# Mutating an antibody Fv against an ankyrin repeat protein

The target is an ankyrin repeat protein from Vitrella brassicaformis.

Target sequence: MADEYEVVEALFKAAEKGECASVTQMIKTHGVAILDKRNDSGNTPFLAALDEVGAMQVMYDAYGPSILKQTDKLGRTAMHEAALLGKLAAVNQLLEWDPKLIDARDITDTAKRRTLTHRPLRAA

Starting Fv, numbered sequentially along each chain: VH: QVQLVQSGAEVKKPGASVKVSCKASGYTFKRGNISWVRQAPGQGLEWMGVILLGRLTFYAQKLQGRVTMTTDTSTSTAYMELRSLRSDDTAVYYCARLAKNRLDVWGQGTTVTVSS VL: DIQMTQSPSSLSASVGDRVTITCRASEDVSYYLSWYQQKPGKAPKLLIYAADILETGVPSRFSGSGSGTDFTLTISSLQPEDFATYYCQQLLTDITFGQGTKLEIK

Predicted structure:
Amino acid sequence: MADEYEVVEALFKAAEKGECASVTQMIKTHGVAILDKRNDSGNTPFLAALDEVGAMQVMYDAYGPSILKQTDKLGRTAMHEAALLGKLAAVNQLLEWDPKLIDARDITDTAKRRTLTHRPLRAA
Amino acid sequence: QVQLVQSGAEVKKPGASVKVSCKASGYTFKRGNISWVRQAPGQGLEWMGVILLGRLTFYAQKLQGRVTMTTDTSTSTAYMELRSLRSDDTAVYYCARLAKNRLDVWGQGTTVTVSS
Amino acid sequence: DIQMTQSPSSLSASVGDRVTITCRASEDVSYYLSWYQQKPGKAPKLLIYAADILETGVPSRFSGSGSGTDFTLTISSLQPEDFATYYCQQLLTDITFGQGTKLEIK
């Protein structure tokens, strides 16, 4: 079997950088289940791509709407993380896919605390 | 045709509040996303904040604590309230629809003048 | 905060000229960049979004390019109705506008 660690690492880099063609090709080559893999922070590729709505769209289209239920190791979905970090583009896209995400527990309380945040996901 | 129609001009004294309305028509508002942008005389555009689906708000840090954005789905209307007005809040206030990550439709603007 | 710097702040041009306006972001904003046109006393009008997608009803003489930090609006053949102020705007984590570029008739 090819070195899974290197493939997964490449997927995360492509997802975080918004390299949509690379993400598409990796899904086709390795199957959609690769989107369930986690990095060292416990994030899936979808959860790691909150600065790149185009990559999120590619993964959403391939995986289906259930990707919105993926959680990090603290139990937070993409919607929780995007709202916490003030990722306005990601929040807007997530709500266009599923408006019911606005009803998720603690979403509004998190967003009210900070309007603008540092961009640690992009720096990390 | 998609429209945002704003309430009329306001003259206020320092320390007062103003509430500007923005009525949507020509599309289904119930989950509409409305951003507010202001423009002081002779100056550029300044983002104030956004309300998503009538519940989730993001405010510009400069205005945090002084601004409240709400919607009323039954009337397809968004509201922006700015409190503790100062003379440098004198501006034209715009509402704009946020759709597909851009401000595609704008209201006509509401002039708010803050003077003694 | 992401700062958007437009260049030039103003320019004079003649009808028929090719005009280029640039916008630089202080941080990588990917393709989350829009361009707006504003005439005196009027609301801004969206021209281009996602860096290079022309909004419906906008003339094809307008085009956008760039990604990351450096973006360009081009008007290929300037028309009388194009004399206005142009703003770039990013929407990654908030909304920030450039300071504007005033395009005047020469």

Every structure here, and every gain, loss or tie, is computed rather than measured.

## Step 1: VL L91I

Does VL L91I give the target a stronger predicted partner than the starting design?

Prediction: Yes, a stronger partner. In CDR-L3, VL Leu91 rests against target Leu88 and Ala89. Isoleucine stays against Leu88 and meets Ala89 through a hydrogen bond between their backbones. Its branch close to the main chain may steady the loop in a shape that suits this bond. The mutation enters the working design.

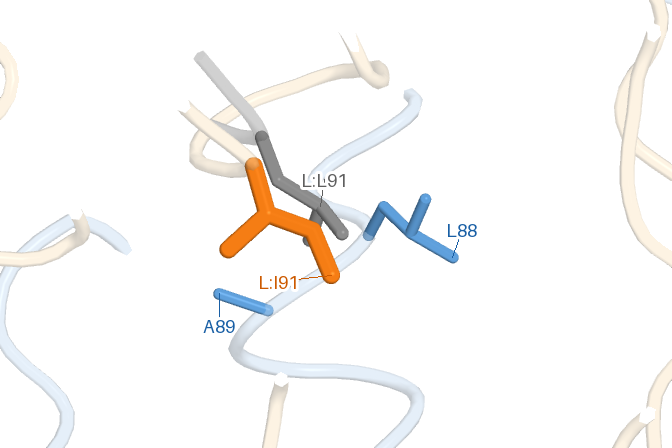
VL L91I beside target Leu88 and Ala89, with the old side chain in gray, the new one in orange and target residues in blue. These views use one predicted model apiece and draw its polar contacts as dashes; the text follows the consensus of the predictions, so the two can differ.

## Step 2: VH L53N

With VH L53N, is modelled binding tightened or loosened?

Prediction: Loosened, by the look of it. VH Leu53, in CDR-H2, lies on a nonpolar patch formed by target Leu95, Pro99 and Ile102. Asparagine touches only Ile102, and its polar amide is probably a poor match for this greasy surface. The working design keeps leucine.

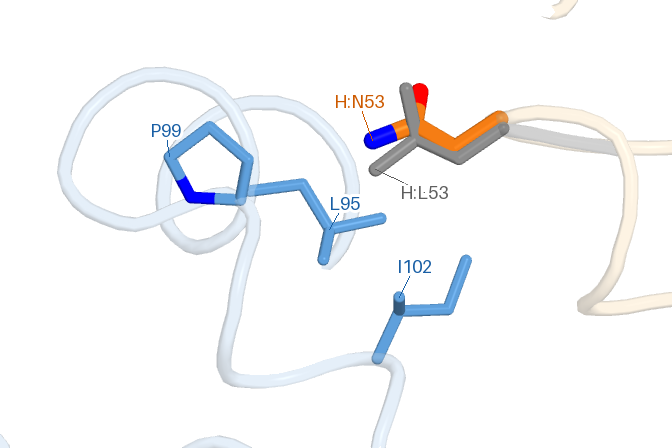
VH L53N with target Leu95, Pro99 and Ile102.

## Step 3: VL L92N

Would ordering VL L92N be expected to give a better binder than the working design?

Prediction: No, an equivalent binder. VL Leu92, in CDR-L3, leans on target Asp51 and forms backbone hydrogen bonds with target Leu88 and Ala89. Asparagine hydrogen-bonds to Asp51 and retains the link to Leu88, but loses the one to Ala89.

Nearby, VL Tyr32 gains a hydrogen bond to the backbone of target Asp51, while VL Asp28 comes close to the similarly negative target Glu52. The gains and costs plausibly cancel, and the mutation is not adopted.

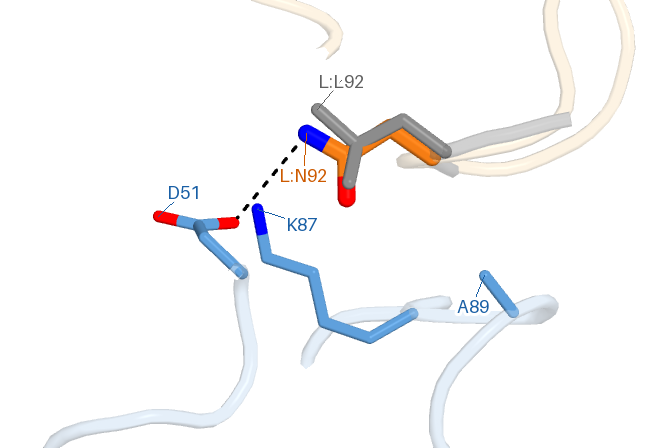
VL L92N with target Asp51, Lys87 and Ala89.

## Step 4: VH V50P

Is the interaction with the target likely to be reinforced by VH V50P?

Prediction: No, likely undermined, and severely. Valine and proline alike touch target Leu88 from this CDR-H2 position, but with proline the Fv sits differently on the target, and VH Asn101 loses its hydrogen bond to the backbone of target Ala89. Proline restricts the main chain and lacks an amide hydrogen, so it may distort the strand supporting the loop. Valine stays.

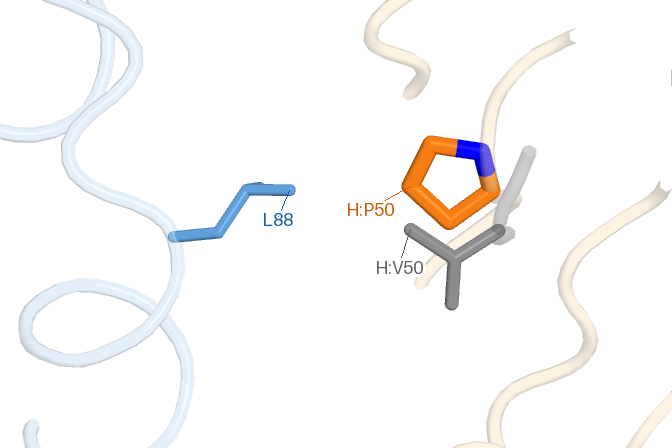
VH V50P with target Leu88.

## Step 5: VL D94L

Is VL D94L an upgrade?

Prediction: Yes, an upgrade. VL Asp94, in CDR-L3, only grazes target Leu88. Leucine settles against target Gly86 and makes a main-chain hydrogen bond with it. Glycine leaves its backbone accessible, and a nonpolar residue may approach it more easily than a charged one that holds on to water. The working design becomes VL L91I+D94L.

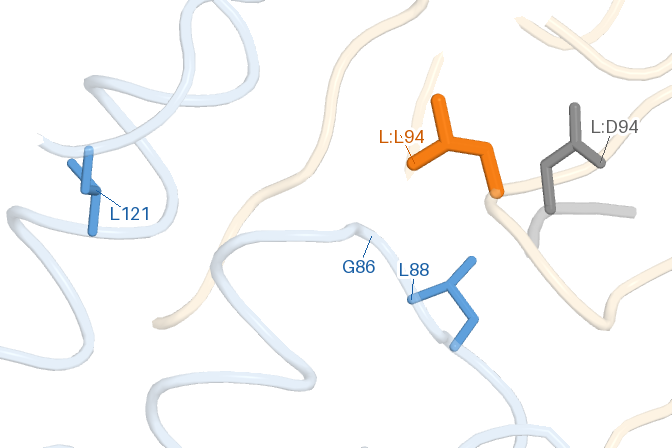
VL D94L with target Gly86, Leu88 and Leu121.

## Step 6: VH F58R

True or false: is the VH F58R variant predicted to bind less tightly than the working design?

Prediction: True, much less tightly. The ring of VH Phe58, in CDR-H2, covers target Ala83, Gly86, Leu88 and Ala111. Arginine trades all of that for a hydrogen bond to the Ala83 backbone. A flexible, charged side chain seems a poor substitute for a broad ring on this nonpolar surface, and phenylalanine is retained.

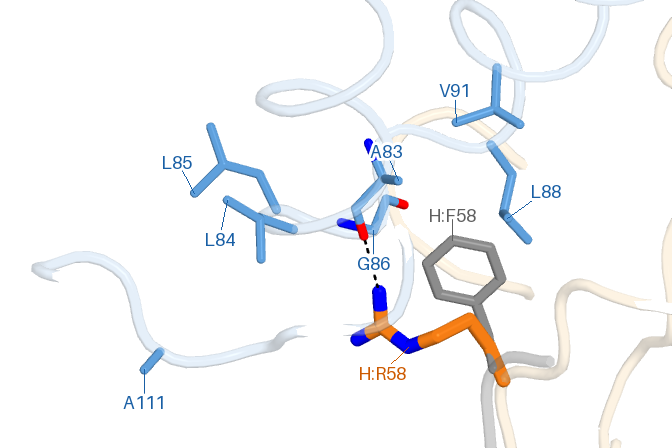
VH F58R with target residues including Ala83, Gly86, Leu88 and Ala111.

## Step 7: VH N101K

Does VH N101K offer the target a stronger predicted partner than the working design?

Prediction: No, a weaker one. VH Asn101, in CDR-H3, nestles against target Ala89 and hydrogen-bonds to its backbone and to target Asn92. Lysine makes no lasting contact with the target. The short amide, which can donate and accept hydrogen bonds, appears to fit these partners in a way that a long, charged chain cannot. The mutation is dropped.

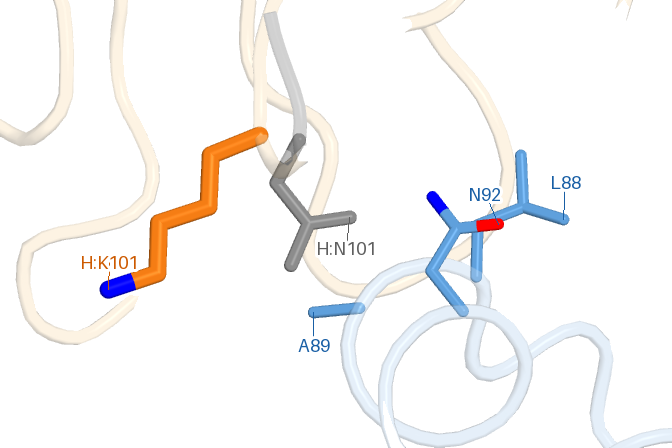
VH N101K with target Leu88, Ala89 and Asn92.

## Step 8: VH L52W

Does VH L52W tighten or loosen computed binding?

Prediction: It appears to loosen it. VH Leu52, in CDR-H2, touches target Leu95, whereas tryptophan spreads over target Leu88, Val91, Asn92 and Leu95. Meanwhile, VH Val50 parts from target Leu88, and VH Asn101 loses its hydrogen bonds to target Ala89 and Asn92. The large ring probably crowds out neighbors whose contacts are worth more than its own. Leucine remains.

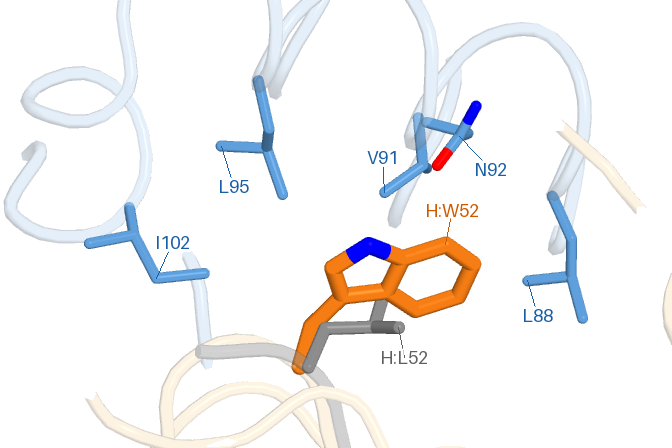
VH L52W with target Leu88, Val91, Asn92, Leu95 and Ile102.

## Step 9: VH L56Y

If I ordered VH L56Y, should I expect a better binder than I have now?

Prediction: No, a far worse binder. VH Leu56, in CDR-H2, sits against target Ile102 and Ile107. Tyrosine keeps Ile102 but leaves Ile107, reaching target Ala83, Leu116 and Arg119 instead. The Fv moves on the target, and VL Leu94 no longer rests on target Gly86. Making room for the ring may disturb the fit across the interface, so the working design is unchanged.

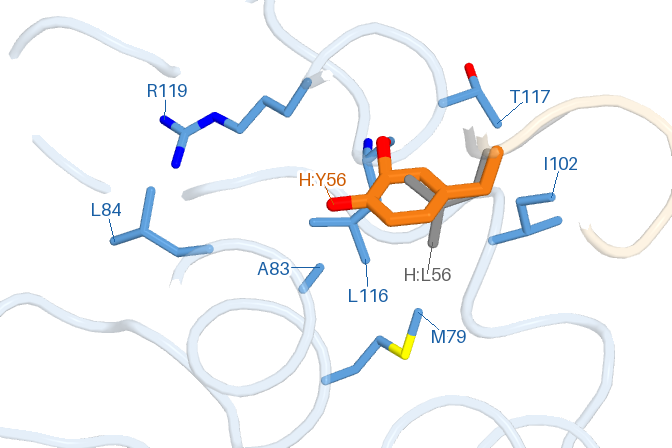
VH L56Y with target residues including Ala83, Ile102, Leu116 and Arg119.

## Step 10: VH L53M

Is VH L53M likely to reinforce the interaction?

Prediction: No, it is likely left as is. Methionine covers the same target residues as the CDR-H2 leucine, namely Leu95, Pro99 and Ile102, although VL Leu94 loses its packing against target Gly86. Set beside the asparagine result, this suggests that nonpolar character matters more here than exact shape. With nothing gained, leucine is kept.

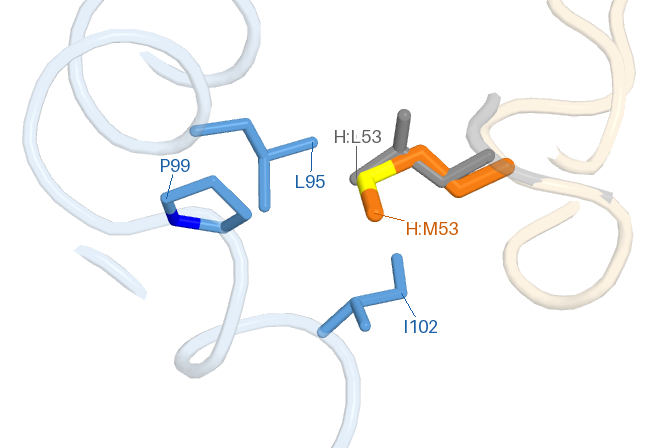
VH L53M with target Leu95, Pro99 and Ile102.

## Step 11: VH N101V

Does VH N101V count as an upgrade?

Prediction: No, a large downgrade. Valine still touches target Ala89 from CDR-H3, but its side chain cannot make asparagine's hydrogen bonds to that residue and to target Asn92. Next door, VH Lys100 gains a backbone hydrogen bond to target Asn92, plus packing and a salt bridge with target Glu96, evidently without making up the difference.

As in step 7, losing the amide is the likely cost. The contacts do not explain why valine suffers more than lysine. Asparagine stays.

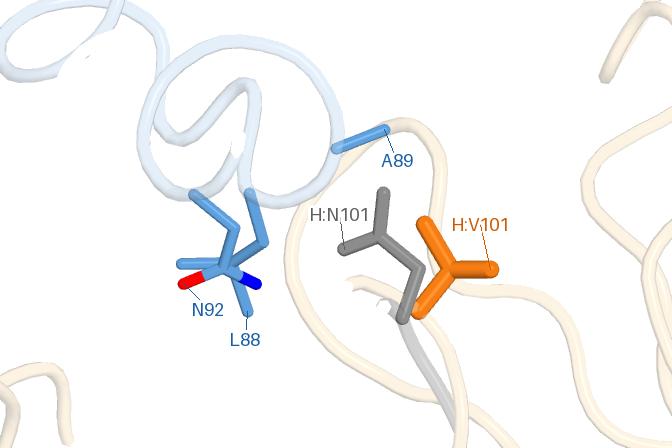
VH N101V with target Leu88, Ala89 and Asn92.

## Step 12: VL Y32Q

True or false: is the VL Y32Q variant expected to bind less tightly than the working design?

Prediction: False; it is expected to bind more tightly. VL Tyr32, in CDR-L1, lies against target Val53 and Ala89 and hydrogen-bonds to the Val53 backbone. Glutamine retains only the Ala89 contact, while VH Lys100 gains a backbone hydrogen bond to target Glu96.

The local contacts alone do not account for the gain; perhaps the smaller side chain lets CDR-H3 settle better. The mutation joins the working design.

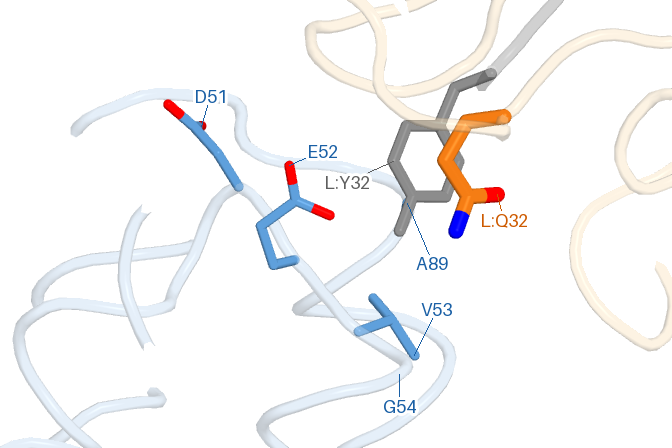
VL Y32Q with target Asp51, Glu52, Val53, Gly54 and Ala89.

## Step 13: VL I95K

Could you check whether VL I95K gives the target a stronger predicted partner than the working design?

Prediction: It gives a much weaker one. VL Ile95, in CDR-L3, presses on target Leu88, while lysine finds no stable hold. The Fv is repositioned: VH Val50 and VL Ile91 leave target Leu88, and VL Ile91 loses its backbone bond to target Ala89.

New contacts from VH Trp47, VH Leu98 and VL Leu92, to target Leu88, Asn92 and Ala89 respectively, do not compensate. A charge probably disrupts the nonpolar cluster around target Leu88. Isoleucine is retained.

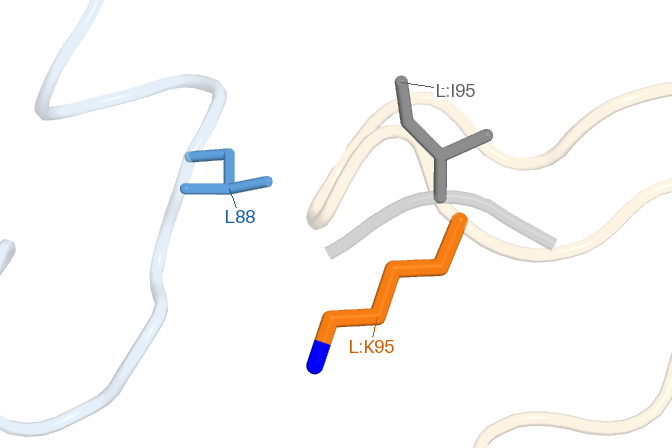
VL I95K with target Leu88.

## Step 14: VH R31Y

With VH R31Y, is predicted binding tightened or loosened?

Prediction: Seemingly neither. VH Arg31, in CDR-H1, only brushes target Pro99, Ile102 and Asp103, and tyrosine makes no consistent contact. The backbone bond from VH Lys100 to target Glu96 disappears at no evident cost. The position seems peripheral, and the mutation is left out.

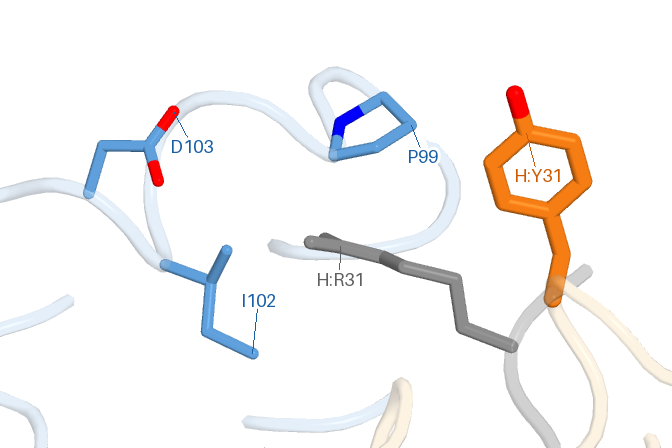
VH R31Y with target Pro99, Ile102 and Asp103.

## The final design

The best design carries VL Y32Q+L91I+D94L, with VH unchanged. It is predicted to bind far better than the starting design, and its interface is modelled with confidence.

Final sequence: VH: QVQLVQSGAEVKKPGASVKVSCKASGYTFKRGNISWVRQAPGQGLEWMGVILLGRLTFYAQKLQGRVTMTTDTSTSTAYMELRSLRSDDTAVYYCARLAKNRLDVWGQGTTVTVSS VL: DIQMTQSPSSLSASVGDRVTITCRASEDVSYQLSWYQQKPGKAPKLLIYAADILETGVPSRFSGSGSGTDFTLTISSLQPEDFATYYCQQILTLITFGQGTKLEIK

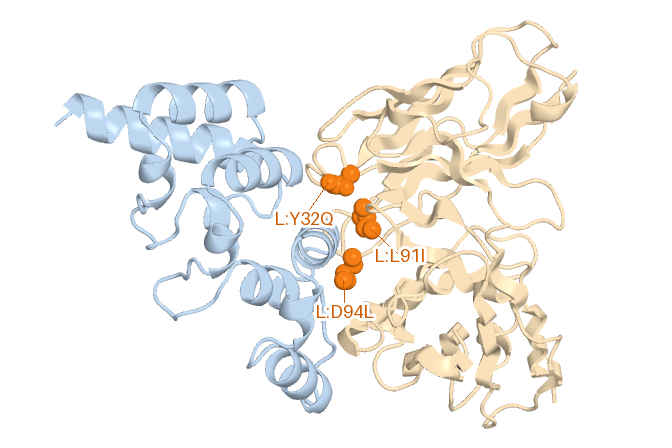
The final complex, with the target in pale blue, the binder in pale orange and the side chains that differ from the start as orange spheres.

## What this target wants

The predictions favor a nonpolar enclosure around target Leu88, built from VH Val50, the aromatic VH Phe58, VL Ile91 and VL Ile95. They also favor medium-sized hydrophobic side chains at VH 52, 53 and 56, facing target Leu95, Pro99, Ile102 and Ile107. Leucine serves at each, and methionine does about as well at VH 53.

Among polar contacts, they favor asparagine at VH 101, bonded to target Ala89 and Asn92, and a CDR-L3 backbone paired with target Gly86, Leu88 and Ala89, helped by isoleucine at VL 91 and leucine at VL 94. Glutamine is preferred to tyrosine at VL 32, for uncertain reasons. The salt bridge from VH Arg55 to target Asp103 persists, but its worth is untested.

The predictions argue against positive charge at VH 58 or VL 95, asparagine at VH 53, proline at VH 50, bulky rings at VH 52 or 56, and removing the amide at VH 101. Touching more of the target is no advantage in these models when it comes at the expense of well-placed neighbors.